# Nanobody substitutions against the ribonuclease P protein component

The target, ribonuclease P protein component: MALPKRHRLTRNRDFVAVRRLGQRASSAVLRAGVRPRNSNGGRLPSRFGITVSQKVSKRAVVRNRLKRRVSAAIQALLPRLKNDLDVVIVLRSAAIQCDYEQLLQQLKQLLLELEVLNGDP

The starting nanobody, numbered sequentially along its chain: QVQLVESGGGLVQAGGSLRLSCGASGTTSGIIRMGWYRQASGKQRELVASIWSNGYKDYADSVKGRFTISRDNAKNTVYLQMNSLKPEDTAVYYCKATLLGGDWTESYWGQGTQVTVSS

A model of the two together, with the target as the first chain:
Amino acid sequence: MALPKRHRLTRNRDFVAVRRLGQRASSAVLRAGVRPRNSNGGRLPSRFGITVSQKVSKRAVVRNRLKRRVSAAIQALLPRLKNDLDVVIVLRSAAIQCDYEQLLQQLKQLLLELEVLNGDP
Amino acid sequence: QVQLVESGGGLVQAGGSLRLSCGASGTTSGIIRMGWYRQASGKQRELVASIWSNGYKDYADSVKGRFTISRDNAKNTVYLQMNSLKPEDTAVYYCKATLLGGDWTESYWGQGTQVTVSS
Repeated sequence: MALPKRHRLTRNRDFVAVRRLGQRASSAVLRAGVRPRNSNGGRLPSRFGITVSQKVSKRAVVRNRLKRRVSAAIQALLPRLKNDLDVVIVLRSAAIQCDYEQLLQQLKQLLLELEVLNGDP
Repeated sequence: QVQLVESGGGLVQAGGSLRLSCGASGTTSGIIRMGWYRQASGKQRELVASIWSNGYKDYADSVKGRFTISRDNAKNTVYLQMNSLKPEDTAVYYCKATLLGGDWTESYWGQGTQVTVSS
């Protein structure tokens, strides 16, 4: 289950901008950063970048599995996302031992802390 | 260390206006976001408005069209112009600054300024 293209952060300069200039929070499992897009007051979809370093696992299969789990968690939260944000999610080594529901709860908590999510309707 | 000092609160009649100011002093390099939160008696603190270093402004739905946030970058000062005030705007208003702090960001809060809107 891949994120829709409109919700993907792809350019390196945008990842760098979030890491250097974004508001950041972390848990034992994930780190997250957020920065508003340069929308000039428009309503642009929020975008997500997901990174897993080789320090977490040298095996590409493992890294890609983790990315897919986080992507699925983001997709479950789409109805609650604010607009106009670039978000970078960095998985930490402890994420290897999490199942999907643990990752979803960790991500949700972090995104609430960063004010990325609207409240439930 | 960053210190935030709010001013401009007070008592005002419904329909009136107030302008809040928040000045940041101390080690202010690296401020990426400043904003206003409010806490009414018995309620949780909620975001009212914020302004990011790239100029992006965010407002709570309840204040859109009535409140305007602005910033003087040279003075590290943010302002909240509050027009068409309603009794439900009554709260303690807190300034918050978010700073880069190495691997994570740190937040600093002011002591708060009371805004009371009478009918």

Every structure and binding effect here is a computer prediction, not a measurement.

## R33K, L100I and G101L

How would you characterise the impact of R33K, L100I and G101L on the bound state?

Prediction: It is stabilised, and this variant becomes the working design. In the binder's CDR1, Lys33 keeps arginine's hydrogen bond to target Gln23 and salt bridge with target Glu115. In CDR3, Ile100 rests against target Leu21 as leucine did, while Leu101 has no lasting contact where glycine grazed target Arg24.

Elsewhere, binder Asp58 gains a salt bridge with target Lys82, while binder Ile32 and Trp52 leave target Leu21 and Gln23, respectively. The new charge pair may help, but no single substitution can be credited.

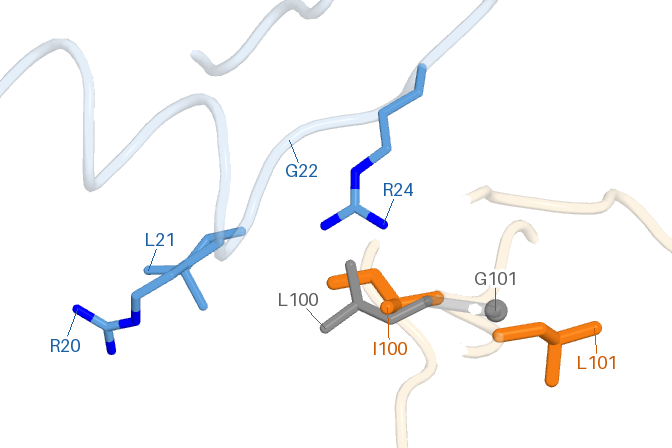
L100I and G101L, with old side chains in gray, new ones in orange, and target Arg20, Leu21, Gly22 and Arg24 in blue. Dashes in these pictures mark polar contacts in a single prediction; the discussion ignores those that don't recur across predictions.

## I32V

Could you check whether I32V gives the target a stronger partner than the working design?

Prediction: No, a weaker one, so Ile32 stays. Isoleucine lies against target Gln23, whereas valine only brushes target Leu21. One carbon shorter, it probably lacks the reach to fill this spot.

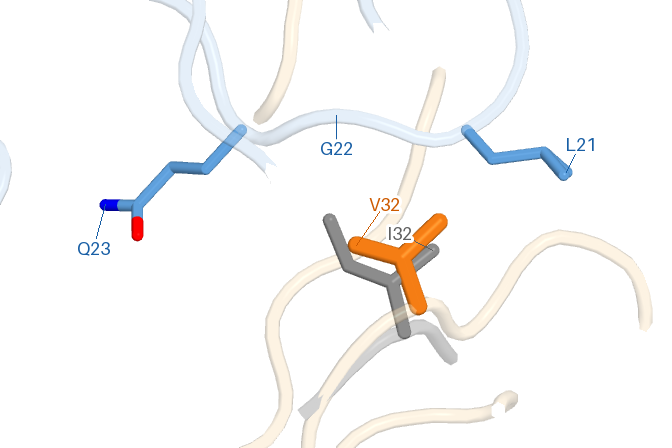
I32V beside target Leu21, Gly22 and Gln23.

## W52Y, Y56K and G102N

Does the variant with W52Y, Y56K and G102N bind more tightly than the working design?

Prediction: No, far less tightly, and it is dropped. In the working design's CDR2, Trp52 covers target Val34, Arg35 and Pro36, and Tyr56 meets target Pro36 and Asp84, hydrogen bonding to the latter. Binder Gly102 bonds through its backbone to target Arg24. The variant cannot be placed reliably, so lost aromatic packing is only a plausible cause.

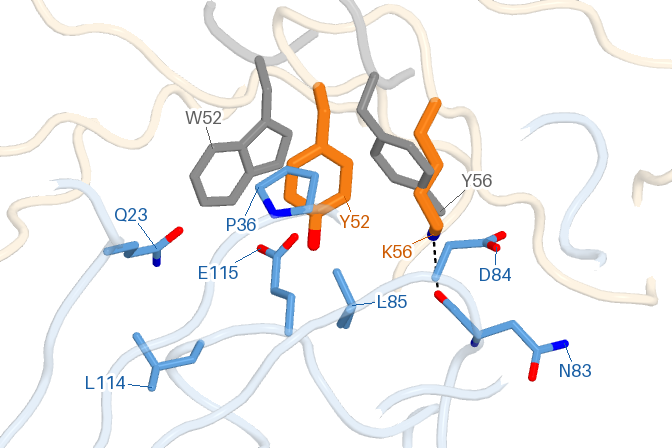
W52Y and Y56K near target Gln23, Pro36, Asp84 and Leu85.

## I32Y, N54H and D103N

Binding-wise, would I be glad or sorry to order I32Y, N54H and D103N?

Prediction: Probably sorry; binding gets much worse, and none is kept. Binder Tyr32 retains the contact with target Gln23 and adds a hydrogen bond to the backbone of target Val34. However, His54 loses asparagine's bond to the backbone of target Pro36, and Asn103 loses a backbone bond to target Arg24. Nearby contacts shift too, with binder Trp52 leaving target Arg35. Together, the losses seem to outweigh the gains.

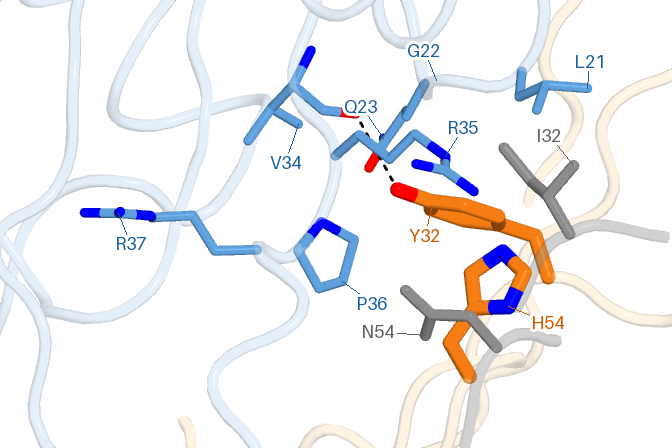
I32Y and N54H with target Gln23, Val34, Arg35 and Pro36.

## D58E, T98Y and G102M

Where does the variant with D58E, T98Y and G102M land relative to the working design?

Prediction: Far below it, so it is set aside. Binder Glu58 preserves the salt bridge with target Lys82, and Tyr98 stays against target Gln23 while adding a hydrogen bond to target Glu115. But Met102 loses glycine's backbone bond to target Arg24, and binder Thr105 stops packing there. The added bulk may distort CDR3.

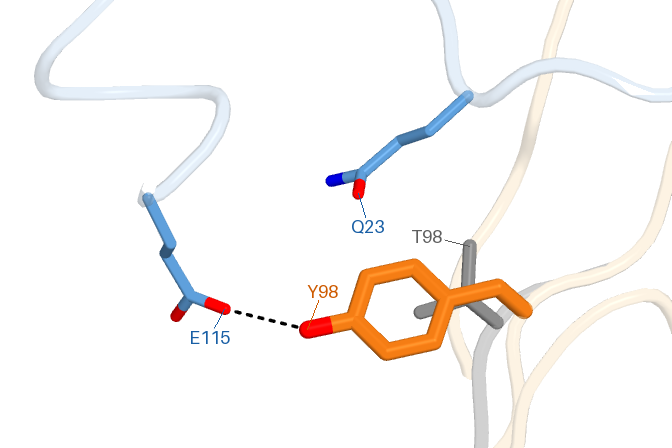
T98Y beside target Gln23 and Glu115.

## I32R

What does I32R do to the bound state?

Prediction: It is destabilised, and Ile32 remains. Arginine gives up the contact with target Gln23 and only skims target Leu21. Among other shifts, binder Thr105 loses its packing against target Arg24. A long, charged side chain seems a poor replacement for isoleucine's compact, nonpolar surface.

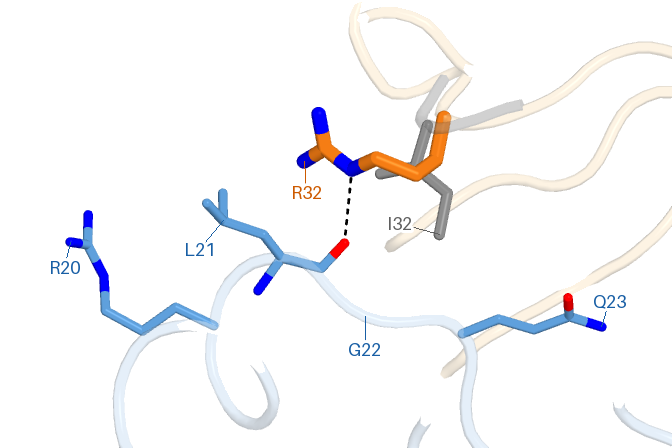
I32R near target Arg20, Leu21, Gly22 and Gln23.

## I32K, K33D and T98V

Could you check whether I32K, K33D and T98V give the target a stronger partner?

Prediction: No, a much weaker one, and the working design stands. Before the change, all three binder positions touch target Gln23, and Lys33 pairs with target Glu115. No dependable bound arrangement emerges for the variant. Asp33 would be expected to repel that glutamate, though its effect is not isolated.

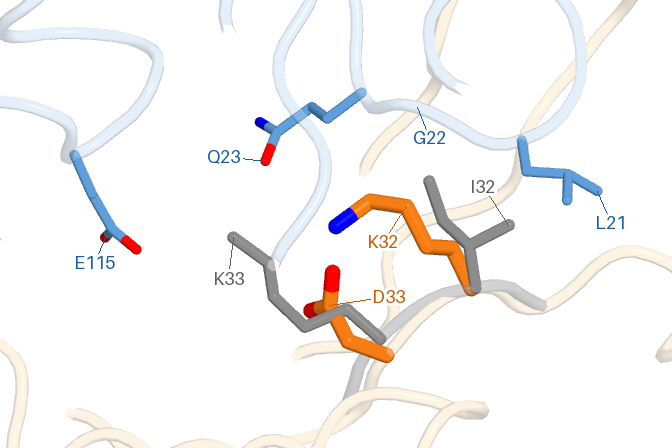
I32K and K33D laid onto the working design's pose, near target Leu21, Gln23 and Glu115.

## I100V

Does the I100V variant bind more tightly than the working design?

Prediction: No, about as tightly, so Ile100 is retained. The smaller valine loses its packing with target Leu21 and only grazes target Arg20, Gly22 and Arg24. Binder Ile32 picks up the leucine contact, which may compensate.

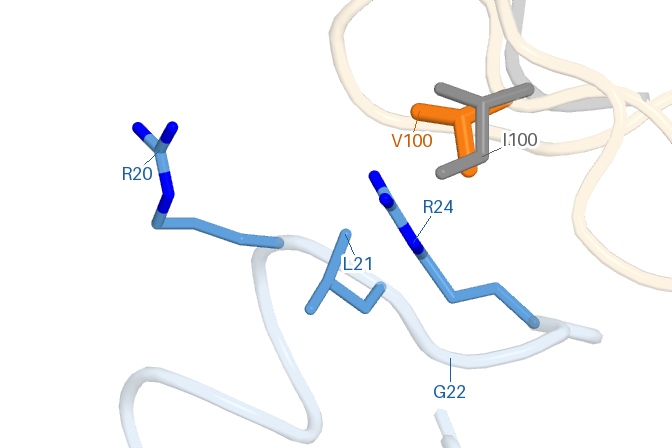
I100V among target Arg20, Leu21, Gly22 and Arg24.

## W52Y

Would I be glad or sorry to order W52Y alone?

Prediction: Probably sorry; binding gets worse, so Trp52 stays. Tryptophan spans target Val34, Arg35 and Pro36, while tyrosine reaches only the proline. The larger double ring appears better suited to covering this strand.

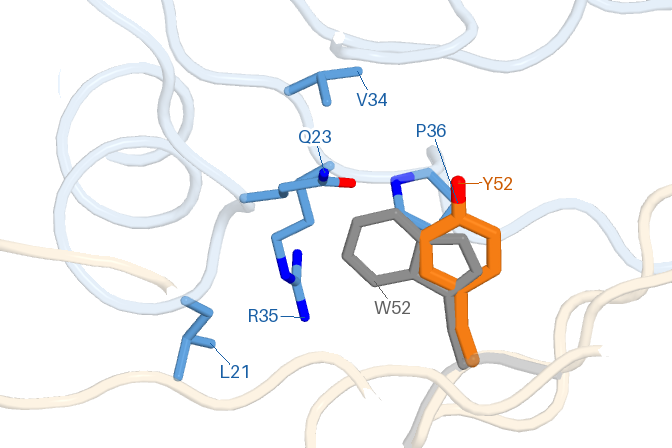
W52Y with target Gln23, Val34, Arg35 and Pro36.

## S53D

Where does the S53D variant land relative to the working design?

Prediction: Above it, and S53D joins the working design. In CDR2, Ser53 has no consistent partner, whereas aspartate forms a salt bridge with target Arg35. This pairing of opposite charges probably drives the gain. Binder Trp52 also regains target Gln23, and binder Tyr56 reaches target Leu85 while moving its hydrogen bond from target Asp84 to the backbone of Asn83.

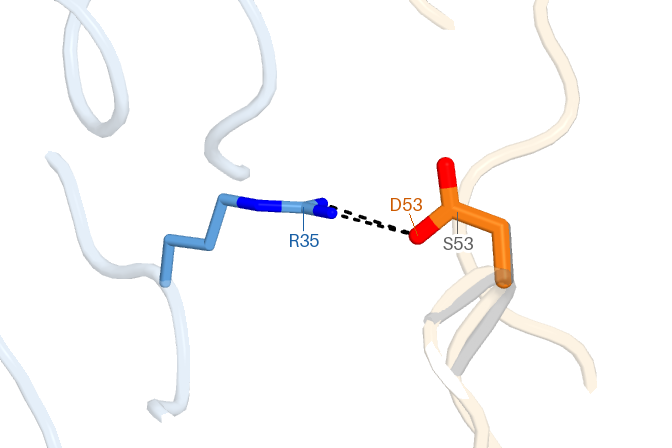
S53D beside target Arg35.

## Y56F, T98S and T105Y

How would you characterise the impact of Y56F, T98S and T105Y on the bound state?

Prediction: It is destabilised, and none is carried forward. Binder Phe56 packs as tyrosine does but lacks the hydroxyl that bonds to the backbone of target Asn83. Ser98 loses contact with target Gln23, as does binder Ile32. Tyr105 keeps its packing, yet both it and binder Gly102 lose hydrogen bonds with target Arg24. Any of these losses could contribute.

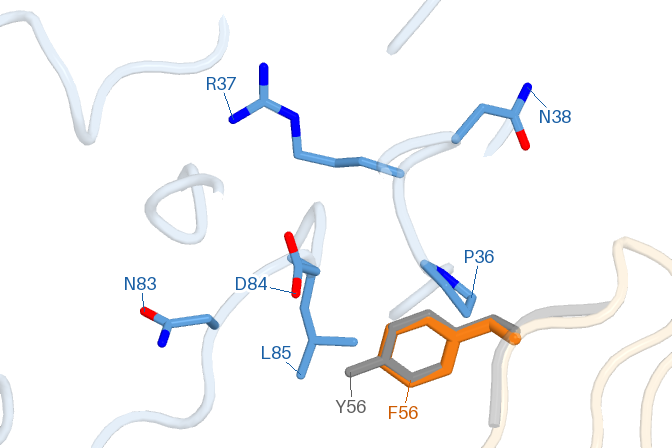
Y56F near target Pro36, Asn83, Asp84 and Leu85.

## G55N, I100R and T105L

If you have time, could you check whether G55N, I100R and T105L make a stronger partner?

Prediction: No, a far weaker one, which is discarded. Binder Asn55 loses glycine's faint touch on target Asn38. Arg100 trades packing with target Leu21 for hydrogen bonds to the target backbone at Arg19, Arg20 and Gly22, but brings its positive charge close to target Arg24. Leu105 cannot make threonine's hydrogen bond to that arginine's backbone, and binder Gly102 loses its bond too. Repulsion and a loosened CDR3 may both be responsible.

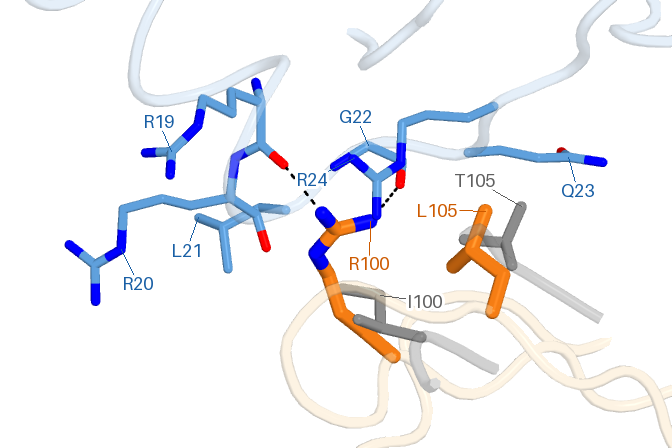
I100R and T105L along target Arg19 through Arg24.

## G55T, D103W and T105D

Does the variant with G55T, D103W and T105D bind more tightly than the working design?

Prediction: No, much less tightly, and it is not adopted. Binder Asp105 keeps threonine's contacts and adds a salt bridge with target Arg24. However, Trp103 loses the backbone bond to that arginine, Thr55 finds no stable partner, and binder Asp53 loses its salt bridge with target Arg35. The new charge pair apparently cannot offset disruption in both loops.

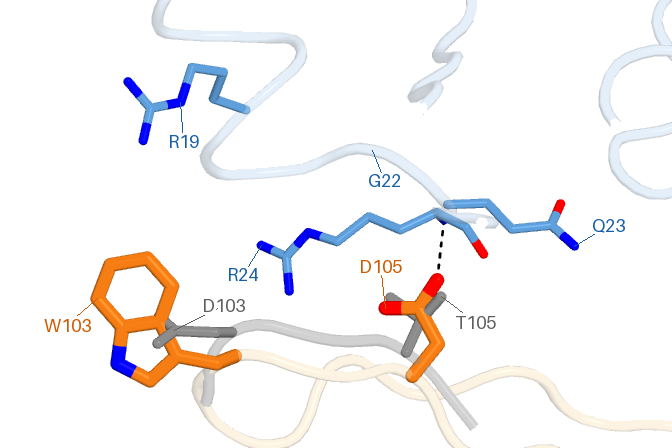
T105D and D103W near target Arg19, Gly22, Gln23 and Arg24.

## T98V

Binding-wise, would I be glad or sorry to order T98V alone?

Prediction: Neither, really; binding is about unchanged, and Thr98 stays. Valine has a similar shape and also sits against target Gln23, although binder Trp52 loses its contact there. Threonine's hydroxyl seems dispensable.

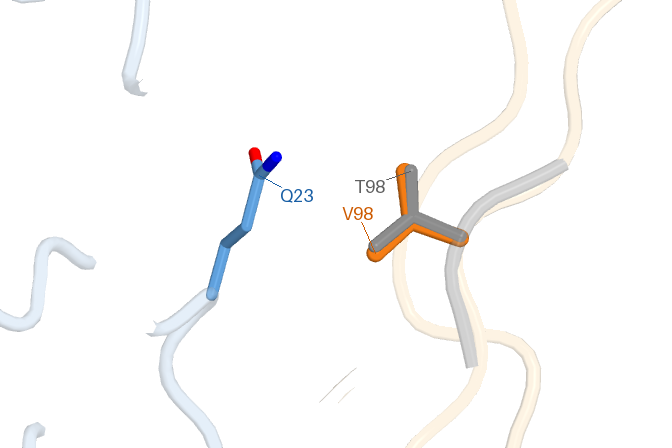
T98V beside target Gln23.

## T98I

Where does the T98I variant land relative to the working design?

Prediction: Roughly on par, so Thr98 is kept. Isoleucine preserves the contact with target Gln23. Like threonine and valine, it branches at the beta carbon, suggesting that shape matters more than polarity here.

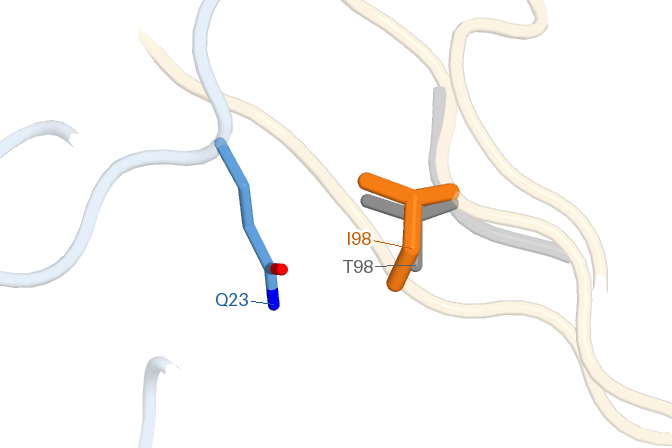
T98I beside target Gln23.

## D103S

What does D103S do to the bound state?

Prediction: It is essentially unaltered, and Asp103 remains. Serine keeps the hydrogen bond to target Arg24. That bond comes from the binder's backbone, which probably explains why removing the negative charge makes so little difference.

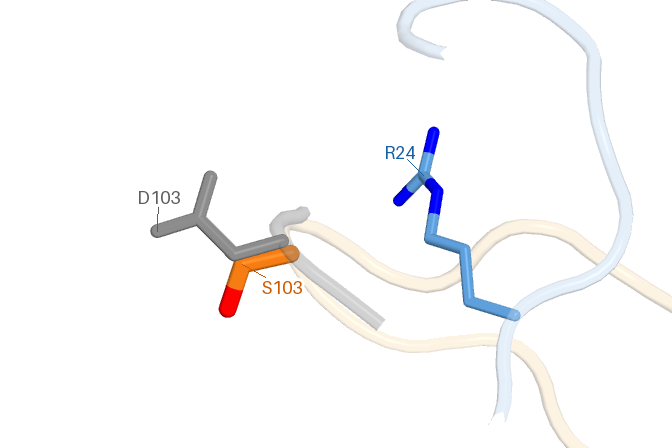
D103S beside target Arg24.

## The resulting design

The best design overall carries R33K, S53D, L100I and G101L, and is predicted to bind far better than the starting nanobody.

Its sequence: QVQLVESGGGLVQAGGSLRLSCGASGTTSGIIKMGWYRQASGKQRELVASIWDNGYKDYADSVKGRFTISRDNAKNTVYLQMNSLKPEDTAVYYCKATLILGDWTESYWGQGTQVTVSS

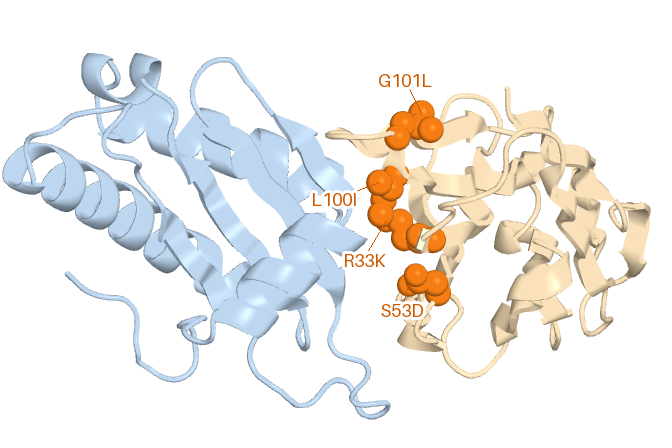
The whole final complex, with the target in pale blue, the binder in pale orange, and the side chains changed by R33K, S53D, L100I and G101L as orange spheres.

## What does this target want from a binder?

In CDR1, the predictions favor isoleucine at 32 against target Leu21 through Gln23, and a positive side chain at 33 facing target Glu115, which the binder's framework Tyr37 also hydrogen bonds.

In CDR2, they favor tryptophan at 52 across target Val34 through Pro36, and acidic residues at 53 and 58 opposite target Arg35 and Lys82. Binder Asn54 and Tyr56 supply hydrogen bonds to the target backbone and look worth preserving, though neither is changed alone.

In CDR3, they favor a compact beta-branched residue at 98, an aliphatic one at 100, and hydrogen bonds with target Arg24 from the backbones of 102 and 103 and from a small polar residue at 105.

The predictions disfavor a shorter or positive side chain at 32 and a smaller ring at 52. Less certainly, because the evidence comes from combined substitutions, they also disfavor an acid at 33, arginine at 100, and bulky residues at 102, 103 or 105.